Student: The target is a DUF465 domain-containing protein: MFHEFRDEISVLKASNPHFDKIFEQHNQLDDDIKTAEQQNASDAEINQMKKQKLKLKDEIHAMIMEYKEQQKPKHV

The starting antibody Fv, numbered sequentially along each chain, is: VH: QITLKESGPTLVKPTQTLTLTCTFSGFSSDLNFVRVSWIRQPPGKALEWLALIGFLDIQANNPSLKSRLTVTKDTSKNQVVLTMTNMDPVDTATYYCARDDFGRKTIYWGQGTLVTVSS VL: DIQMTQSPSSLSTSVGDRVTITCRASQGIDDELAWYQQKPGKAPKLLIYEASNLASGVASRFSGSGSGTDFTFTISSLQPEDVATYFCQQDDKAPYTFGQGTKLEIK

Co-folded model of the target and the binder:
């Protein structure tokens, strides 16, 4: 996920506890969705998990973009 | 400090129901995202995966144990409970709970509890 | 169920030696394989996840490789504290089965 931002992710995971938490919640949700599919959970249950995963992904992306903006030269 | 601890009876009689509780502390994450497995190890034998419970109470159970296993999660108490019915002497083992923490690229294990099943 | 077969079942070698343990899955599991260390009276400790990734806080002398059905665990230079039993586990499909273990001793 977001392989083009690998360096930014590494920094954010080390420096921001909230980012680290939501990044790992996203990855754990991948495992839970795989478990749900293998156990033939209902479409409603799986879609609820996928919706939560998308919400986490959007937040992660927003935090990466904010970090990248802060890294740009500030002397304009 | 992150910890997991198994608690429950150490001796049960054949046909009885075993109830084990895994209590965890030192985690600051949203308890809805707790993914916990139960694993057992008979003395001198290989580890055997029993069950897991994860997000939205999604579960998987070892099919070799048929419907003997029930796992529930009480996020308000930081607890996961294993119930195993119709215990038999072959179920004598050390029982572990383990919690995935992919944010720390590791798995936290409890110390284990030995459950002996005998008359 | 996916069966995991480890080799050897036991190994005795000297401090500083290279140790190699193998694990074979009865069907393809991609890279969904973990390696554990277990000392007597203790719970297992995760060393390697997804076949080749070092778990947090684990010494760099430990490594893993492989994909599909054949996997290798290596200790590059055996240390006295590495005396333990080592297990593989597949994480691809429930039940998440373990290998039978390899007992490692120092001569």
């Amino acid at each position: 996920m977001f392989h083009e931002f690998r360096d930014e992710i590494s920094v954010l995971k080390a420096s921001n506890p909230h980012f680290d938490k939501i990044f790992e919640q996203h990855n754990q949700l991948d495992d839970d969705i795989k478990t749900a599919e293998q156990q033939n959970a209902s479409d409603a249950e799986i879609n609820q998990m996928k919706k939560q995963k998308l919400k986490l992904k959007d937040e992660i992306h927003a935090m990466i973009m904010e970090y990248k903006e802060q890294q740009k030269p500030k002397h304009v | 400090q992150i910890t997991l601890k198994e608690s429950g009876p150490t001796l049960v009689k054949p046909t009885q129901t075993l109830t084990l509780t895994c209590t965890f502390s030192g985690f600051s994450s949203d308890l809805n995202f707790v993914r916990v497995s139960w694993i057992r190890q008979p003395p001198g034998k290989a580890l055997e995966w029993l069950a897991l419970i994860g997000f939205l109470d999604i579960q998987a159970n070892n099919p070799s144990l048929k419907s003997r296993l029930t796992v529930t999660k009480d996020t308000s108490k930081n607890q996961v409970v294993l119930t195993m019915t119709n215990m038999d002497p072959v179920d004598t083992a050390t029982y572990y709970c383990a919690r995935d923490d992919f944010g720390r690229k590791t798995i936290y294990w409890g110390q284990g509890t030995l459950v002996t099943v005998s008359s | 169920d996916i069966q995991m077969t480890q080799s050897p079942s036991s190994l005795s070698t000297s401090v500083g030696d290279r140790v190699t343990i193998t694990c074979r899955a009865s069907q393809g599991i991609d890279d969904e394989l973990a390696w554990y260390q277990q000392k007597p009276g203790k719970a297992p400790k995760l060393l390697i996840y997804e076949a080749s990734n070092l778990a947090s806080g684990v010494a760099s002398r430990f490594s893993g490789s492989g994909s599909g059905t054949d996997f290798t665990f290596t200790i590059s230079s055996l240390q006295p504290e590495d005396v333990a039993t080592y297990f593989c586990q597949q994480d691809d499909k429930a039940p998440y089965t373990f290998g039978q273990g390899t007992k490692l001793e120092i001569k």

Tutor: All structures and binding effects here are predictions from modelled interfaces, not measurements.

Student: What happens with VH Ser29→Leu and VH Phe102→Tyr?

Tutor: This design is predicted to bind worse than the start. Ser29 in CDR-H1 originally lies against target Lys21, and Phe102 in CDR-H3 against target Glu24. The variant cannot be placed reliably, so contacts don't reveal which mutation is responsible.

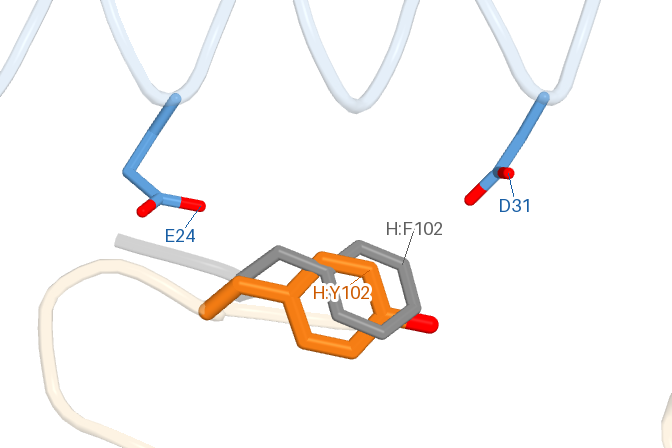
VH Phe102→Tyr is shown near target Glu24 and Asp31, with the old side chain gray, the new one orange and target residues blue. Dashes in these pictures mark polar contacts in a single prediction; a bond that most other predictions lack is treated as absent in the text.

Student: What about VH Phe55→Val with VH Gln59→Asp, in CDR-H2?

Tutor: Predicted binding is far weaker than for the start. Phe55 rests against target Leu29, Asp32, Met49 and Gln52, while Gln59 only grazes target Thr35 and Gln39. No dependable pose emerges, but valine may be too small to cover that patch, and aspartate adds charge near an acidic surface.

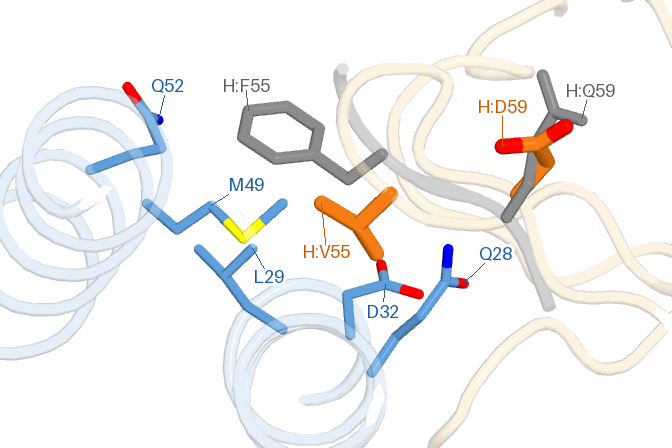
VH Phe55→Val and Gln59→Asp are overlaid on the earlier pose, with target Leu29, Asp32, Met49 and Gln52.

Student: And VH Ser29→Pro with VL Asp92→Lys?

Tutor: By the model, this is much less likely to bind than the start. Asp92 in CDR-L3 forms a salt bridge with target Lys34 and backbone hydrogen bonds with Lys34 and Gln38. The new arrangement is uncertain. Lysine would plausibly repel Lys34, though proline could also distort CDR-H1.

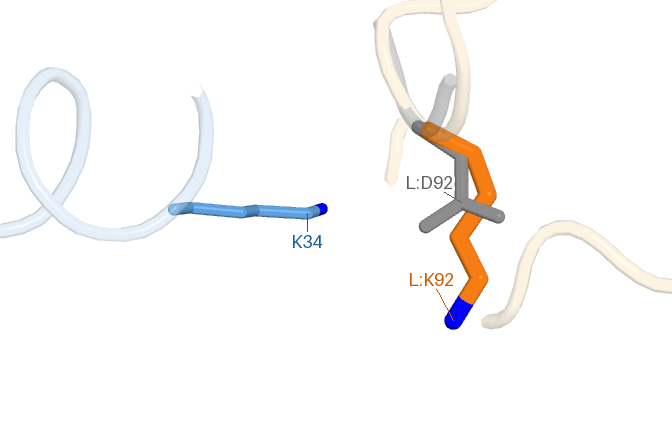
VL Asp92→Lys is overlaid on the earlier pose beside target Lys34.

Student: How does VH Phe33→Pro fare with VL Tyr96→His?

Tutor: The modelled interface deteriorates sharply from the start. Phe33 in CDR-H1 contacts target Gln25, Gln52 and Leu56, with a backbone hydrogen bond to Gln28. Tyr96 in CDR-L3 brushes target Thr35 and Gln38. Losing either large ring could matter, but there is no reliable pose to inspect.

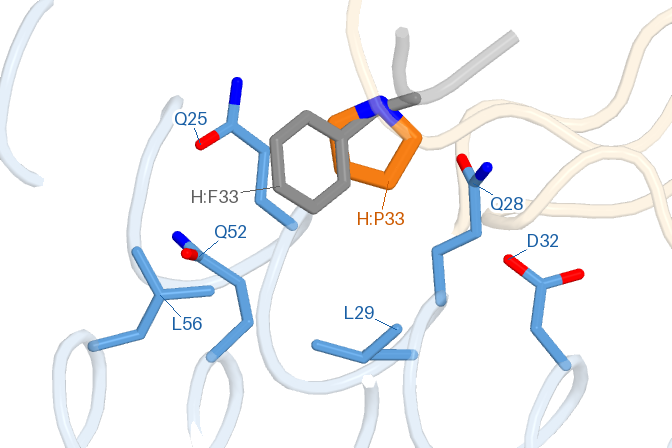
VH Phe33→Pro is overlaid on the earlier pose among target Gln25, Gln28, Gln52 and Leu56.

Student: What does VL Tyr96→Ile do alone?

Tutor: It is predicted to bind far worse than the start. The model cannot settle on a pose, and tyrosine's light contacts with target Thr35 and Gln38 don't explain so large a loss. Perhaps the ring also supports the neighbouring loops.

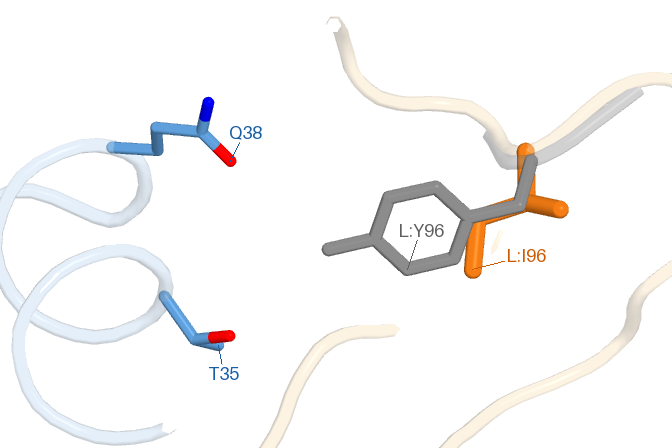
VL Tyr96→Ile is overlaid on the earlier pose near target Thr35 and Gln38.

Student: What about VH Phe55→Leu with VH Gln59→Tyr?

Tutor: Binding is expected to be much weaker than for the start. Leucine stays hydrophobic but may not reproduce the ring's broad contact with target Leu29 and Met49, and tyrosine adds bulk where glutamine hardly reached the target. Without a trustworthy pose, either could be the cause.

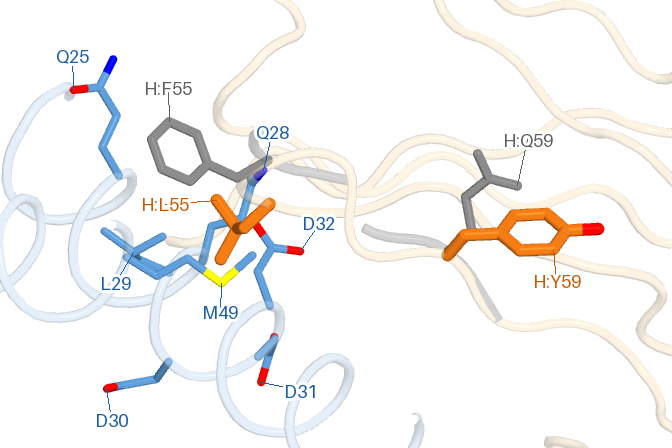
VH Phe55→Leu and Gln59→Tyr are overlaid on the earlier pose, with target Leu29, Asp32 and Met49.

Student: And VH Phe33→Thr with VH Ala60→Gln?

Tutor: This is predicted to bind worse, so the start remains the best design so far. The new contacts are uncertain. Threonine probably cannot span target Gln25, Gln52 and Leu56 as phenylalanine does, and glutamine may crowd the spot where Ala60 in CDR-H2 meets target Gln39.

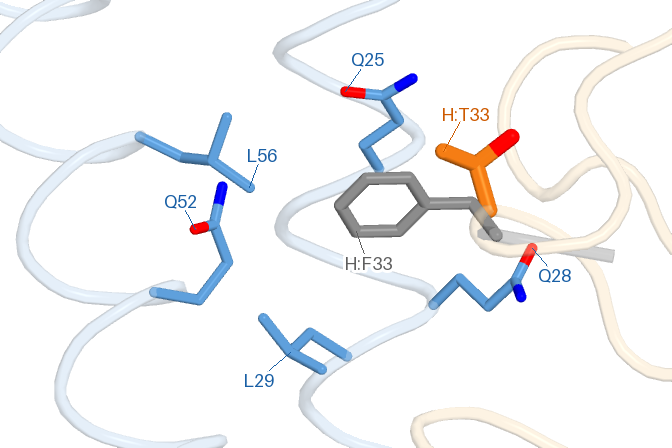
VH Phe33→Thr is overlaid on the earlier pose near target Gln25, Gln52 and Leu56.

Student: What comes of VH Ile58→Val with VH Phe102→Tyr?

Tutor: The design is predicted to bind better than the start, and both mutations carry forward. Val58 in CDR-H2 keeps isoleucine's contacts with target Asp32, Thr35, Ala36 and Met49. Where Phe102 met only target Glu24, Tyr102 also reaches Asn27, Gln28 and Asp31, making a hydrogen bond to Asp31 and a backbone one to Glu24. That seems to outweigh VH Asp101 coming close to the like-charged Glu24. The same tyrosine accompanied VH Leu29 earlier, which casts suspicion on that leucine.

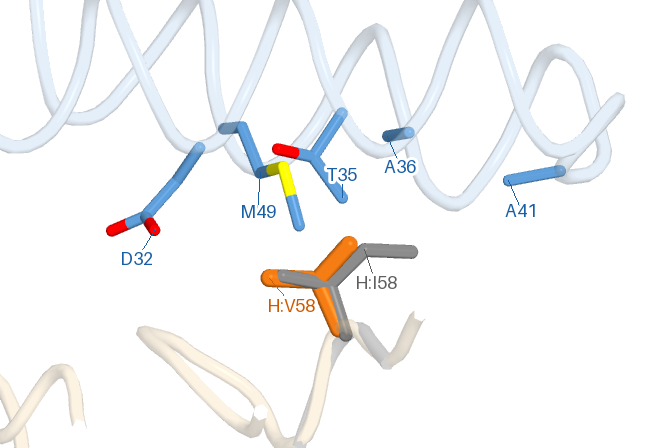
VH Ile58→Val is shown with target Asp32, Thr35, Ala36 and Met49.

Student: From there, what does VL Asp92→Trp do?

Tutor: It makes binding far less likely, by the model, than for the best design so far. No clear pose results, but tryptophan cannot keep the salt bridge to target Lys34. Both replacements tried here remove the negative charge, suggesting that this pairing matters.

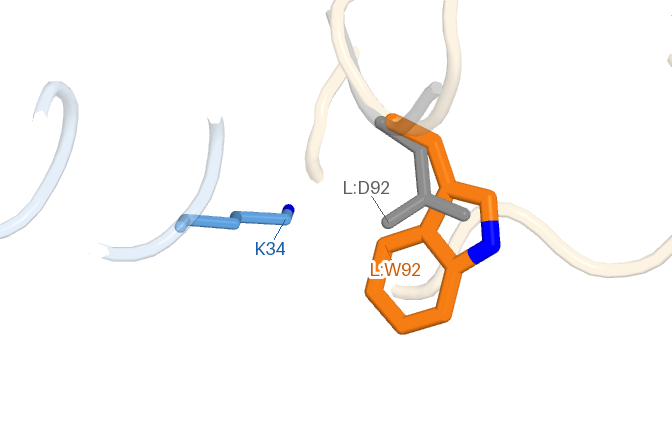
VL Asp92→Trp is overlaid on the earlier pose beside target Lys34.

Student: What about VH Tyr102→Phe, keeping VH Val58?

Tutor: Predicted binding falls far below the best design so far. Only a hydroxyl is removed, yet the model loses its well-defined pose. This points to tyrosine as the source of the earlier gain, probably through its hydrogen bond to target Asp31.

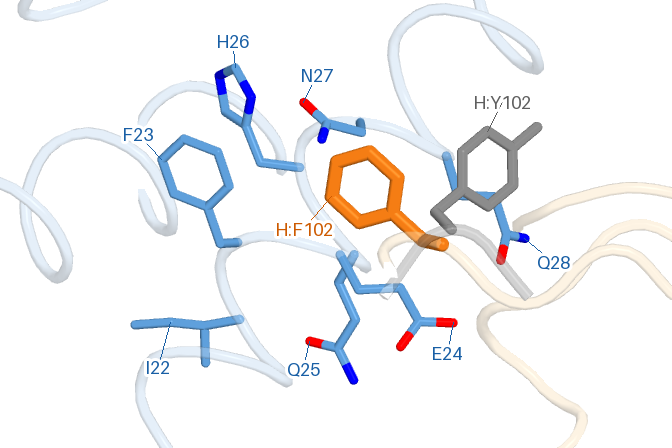
VH Tyr102→Phe is overlaid on the earlier pose near target Glu24, Asn27 and Gln28.

Student: And VH Gly54→Ile, in CDR-H2?

Tutor: The modelled interface improves, making this the best design so far. Glycine only skims target Asp32, whereas isoleucine sits against Asp32, Thr35 and Met49, apparently filling unused space. Its neighbours adjust: VH Val58 trades target Asp32 and Thr35 for Ala41 and Glu45, VH Leu56 also gains Glu45, and VH Arg35 loses its contact with target Asp31.

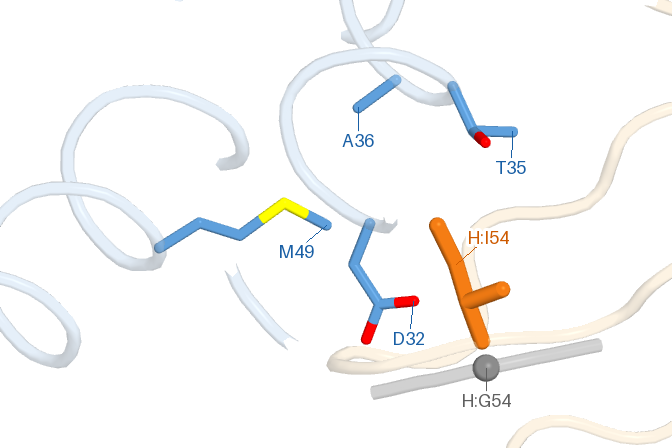
VH Gly54→Ile is shown with target Asp32, Thr35, Ala36 and Met49.

Student: With that isoleucine kept, how do VH Tyr102→Ile and VL Tyr96→Phe fare?

Tutor: The design is predicted to bind more weakly. Ile102 touches target Glu24, Gln25 and Gln28 but gives up Asn27 and the hydrogen bond to Asp31. Tyr96 hydrogen-bonds to target Thr35 in the best design so far, while Phe96 merely grazes it. VH Ile54 also loses target Met49. Either missing hydroxyl could contribute.

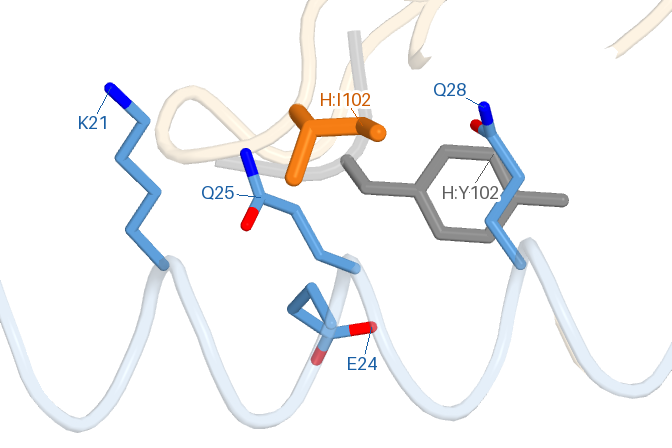
VH Tyr102→Ile is shown near target Glu24, Gln25 and Gln28, with the old binder overlaid on the new pose.

Student: What about VH Phe33→Glu with VH Ala60→Gln?

Tutor: It is predicted to bind far worse than the best design so far. Phe33 had contacted target Gln25, Leu29 and Leu56, and Ala60 target Gln39. Now the antibody sits differently, with Glu33 forming a salt bridge to target Lys55 and Gln60 a hydrogen bond to target His61. These polar pairs apparently cannot compensate for the original fit.

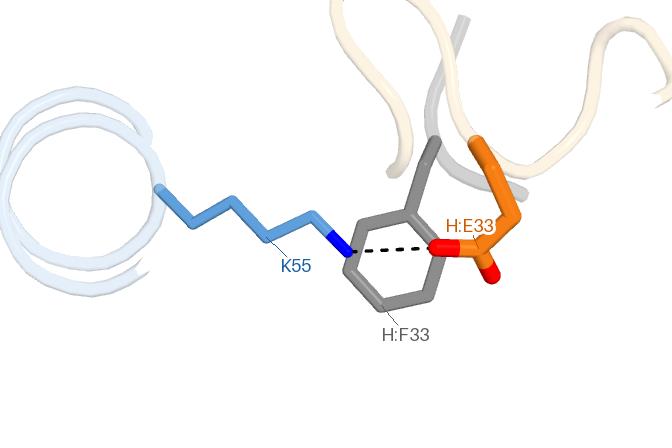
VH Phe33→Glu is shown beside target Lys55, with the old binder overlaid on the new pose.

Student: And VH Phe55→Tyr with VH Gly103→Ser?

Tutor: This is predicted to bind more tightly and becomes the best design so far. Tyr55 keeps a ring against target Leu29, Met49 and Gln52 but drops Asp32. Ser103 in CDR-H3 brushes target Asp20 and Glu24, as glycine did, and now Lys21 too. VH Phe33 loses target Leu56. These contacts don't explain the gain, and neither mutation can be credited alone.

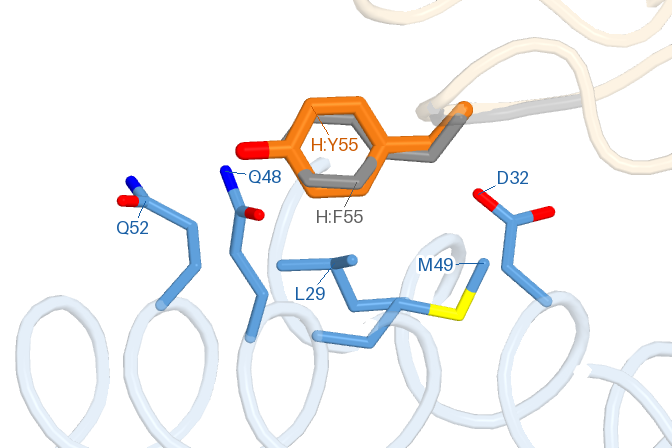
VH Phe55→Tyr is shown with target Leu29, Asp32, Met49 and Gln52.

Student: Keeping both, what happens with VH Arg35→Ser and VH Tyr102→Ala?

Tutor: The modelled interface deteriorates. In CDR-H1, Ser35 hydrogen-bonds to target Gln28 and Asp32, replacing arginine's salt bridge to Asp32. Ala102 retains target Asn27 and Gln28 but loses Glu24 and Asp31. Among other shifts, VH Asp100 comes close to target Asp31, and VL Asp92 loses its backbone bond to target Lys34. The acidic patch probably prefers the longer side chains, though their effects aren't separated here.

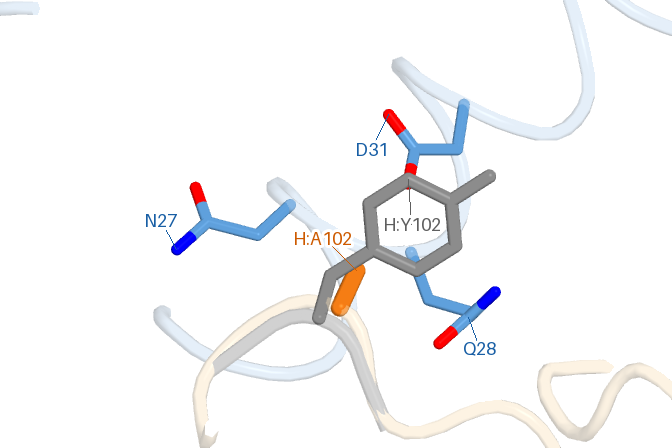
VH Tyr102→Ala is shown near target Asn27, Gln28 and Asp31, with the old binder overlaid on the new pose.

Student: What does VH Ile54→His do?

Tutor: By the model, it is far less likely to bind than the best design so far. Isoleucine fits against target Asp32, Thr35 and Met49, while the histidine variant has no reliable placement. A rigid, more polar ring may suit that space poorly.

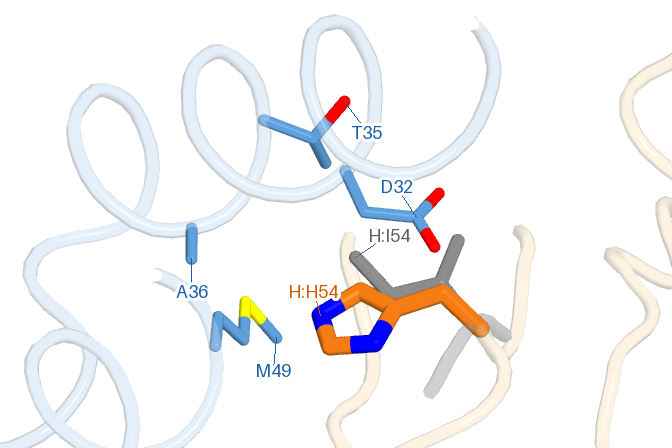
VH Ile54→His is overlaid on the earlier pose among target Asp32, Thr35, Ala36 and Met49.

Student: Which design is best overall?

Tutor: The one with VH Gly54→Ile, Phe55→Tyr, Ile58→Val, Phe102→Tyr and Gly103→Ser. It is predicted to bind far better than the start, and its interface is modelled with confidence.

Its sequence is: VH: QITLKESGPTLVKPTQTLTLTCTFSGFSSDLNFVRVSWIRQPPGKALEWLALIIYLDVQANNPSLKSRLTVTKDTSKNQVVLTMTNMDPVDTATYYCARDDYSRKTIYWGQGTLVTVSS VL: DIQMTQSPSSLSTSVGDRVTITCRASQGIDDELAWYQQKPGKAPKLLIYEASNLASGVASRFSGSGSGTDFTFTISSLQPEDVATYFCQQDDKAPYTFGQGTKLEIK

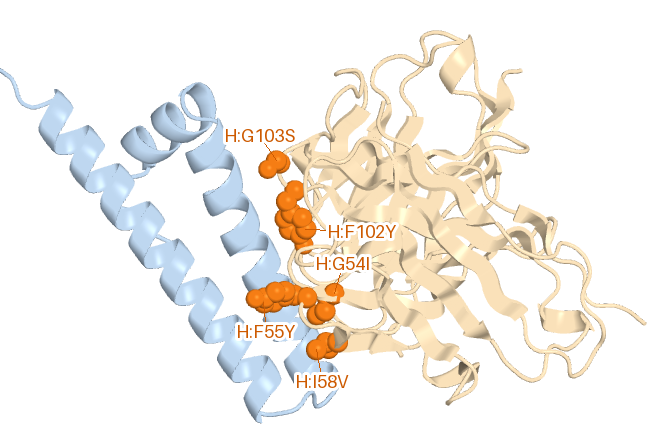
The whole final complex is shown with the target pale blue, the binder pale orange and side chains that differ from the start as orange spheres.

Student: So what does this target want from a binder?

Tutor: The predictions favor a largely hydrophobic CDR-H2 around target Met49: isoleucine at VH 54, an aromatic ring at VH 55, and aliphatic side chains at VH 56 and 58. VH Phe33 joins that ring against target Leu29.

Around this patch they favor matched polar partners. VH Tyr102 hydrogen-bonds to target Asp31, and VL Tyr96 to target Thr35. Salt bridges join VH Arg35 to target Asp32 and VL Asp92 to target Lys34.

The clearest things to avoid, from single mutations, are phenylalanine at VH 102, histidine at VH 54, tryptophan at VL 92 and isoleucine at VL 96. The predictions also disfavor removing the rings at VH 33 and 55 or the charge at VH 35, though that evidence comes only from paired mutations.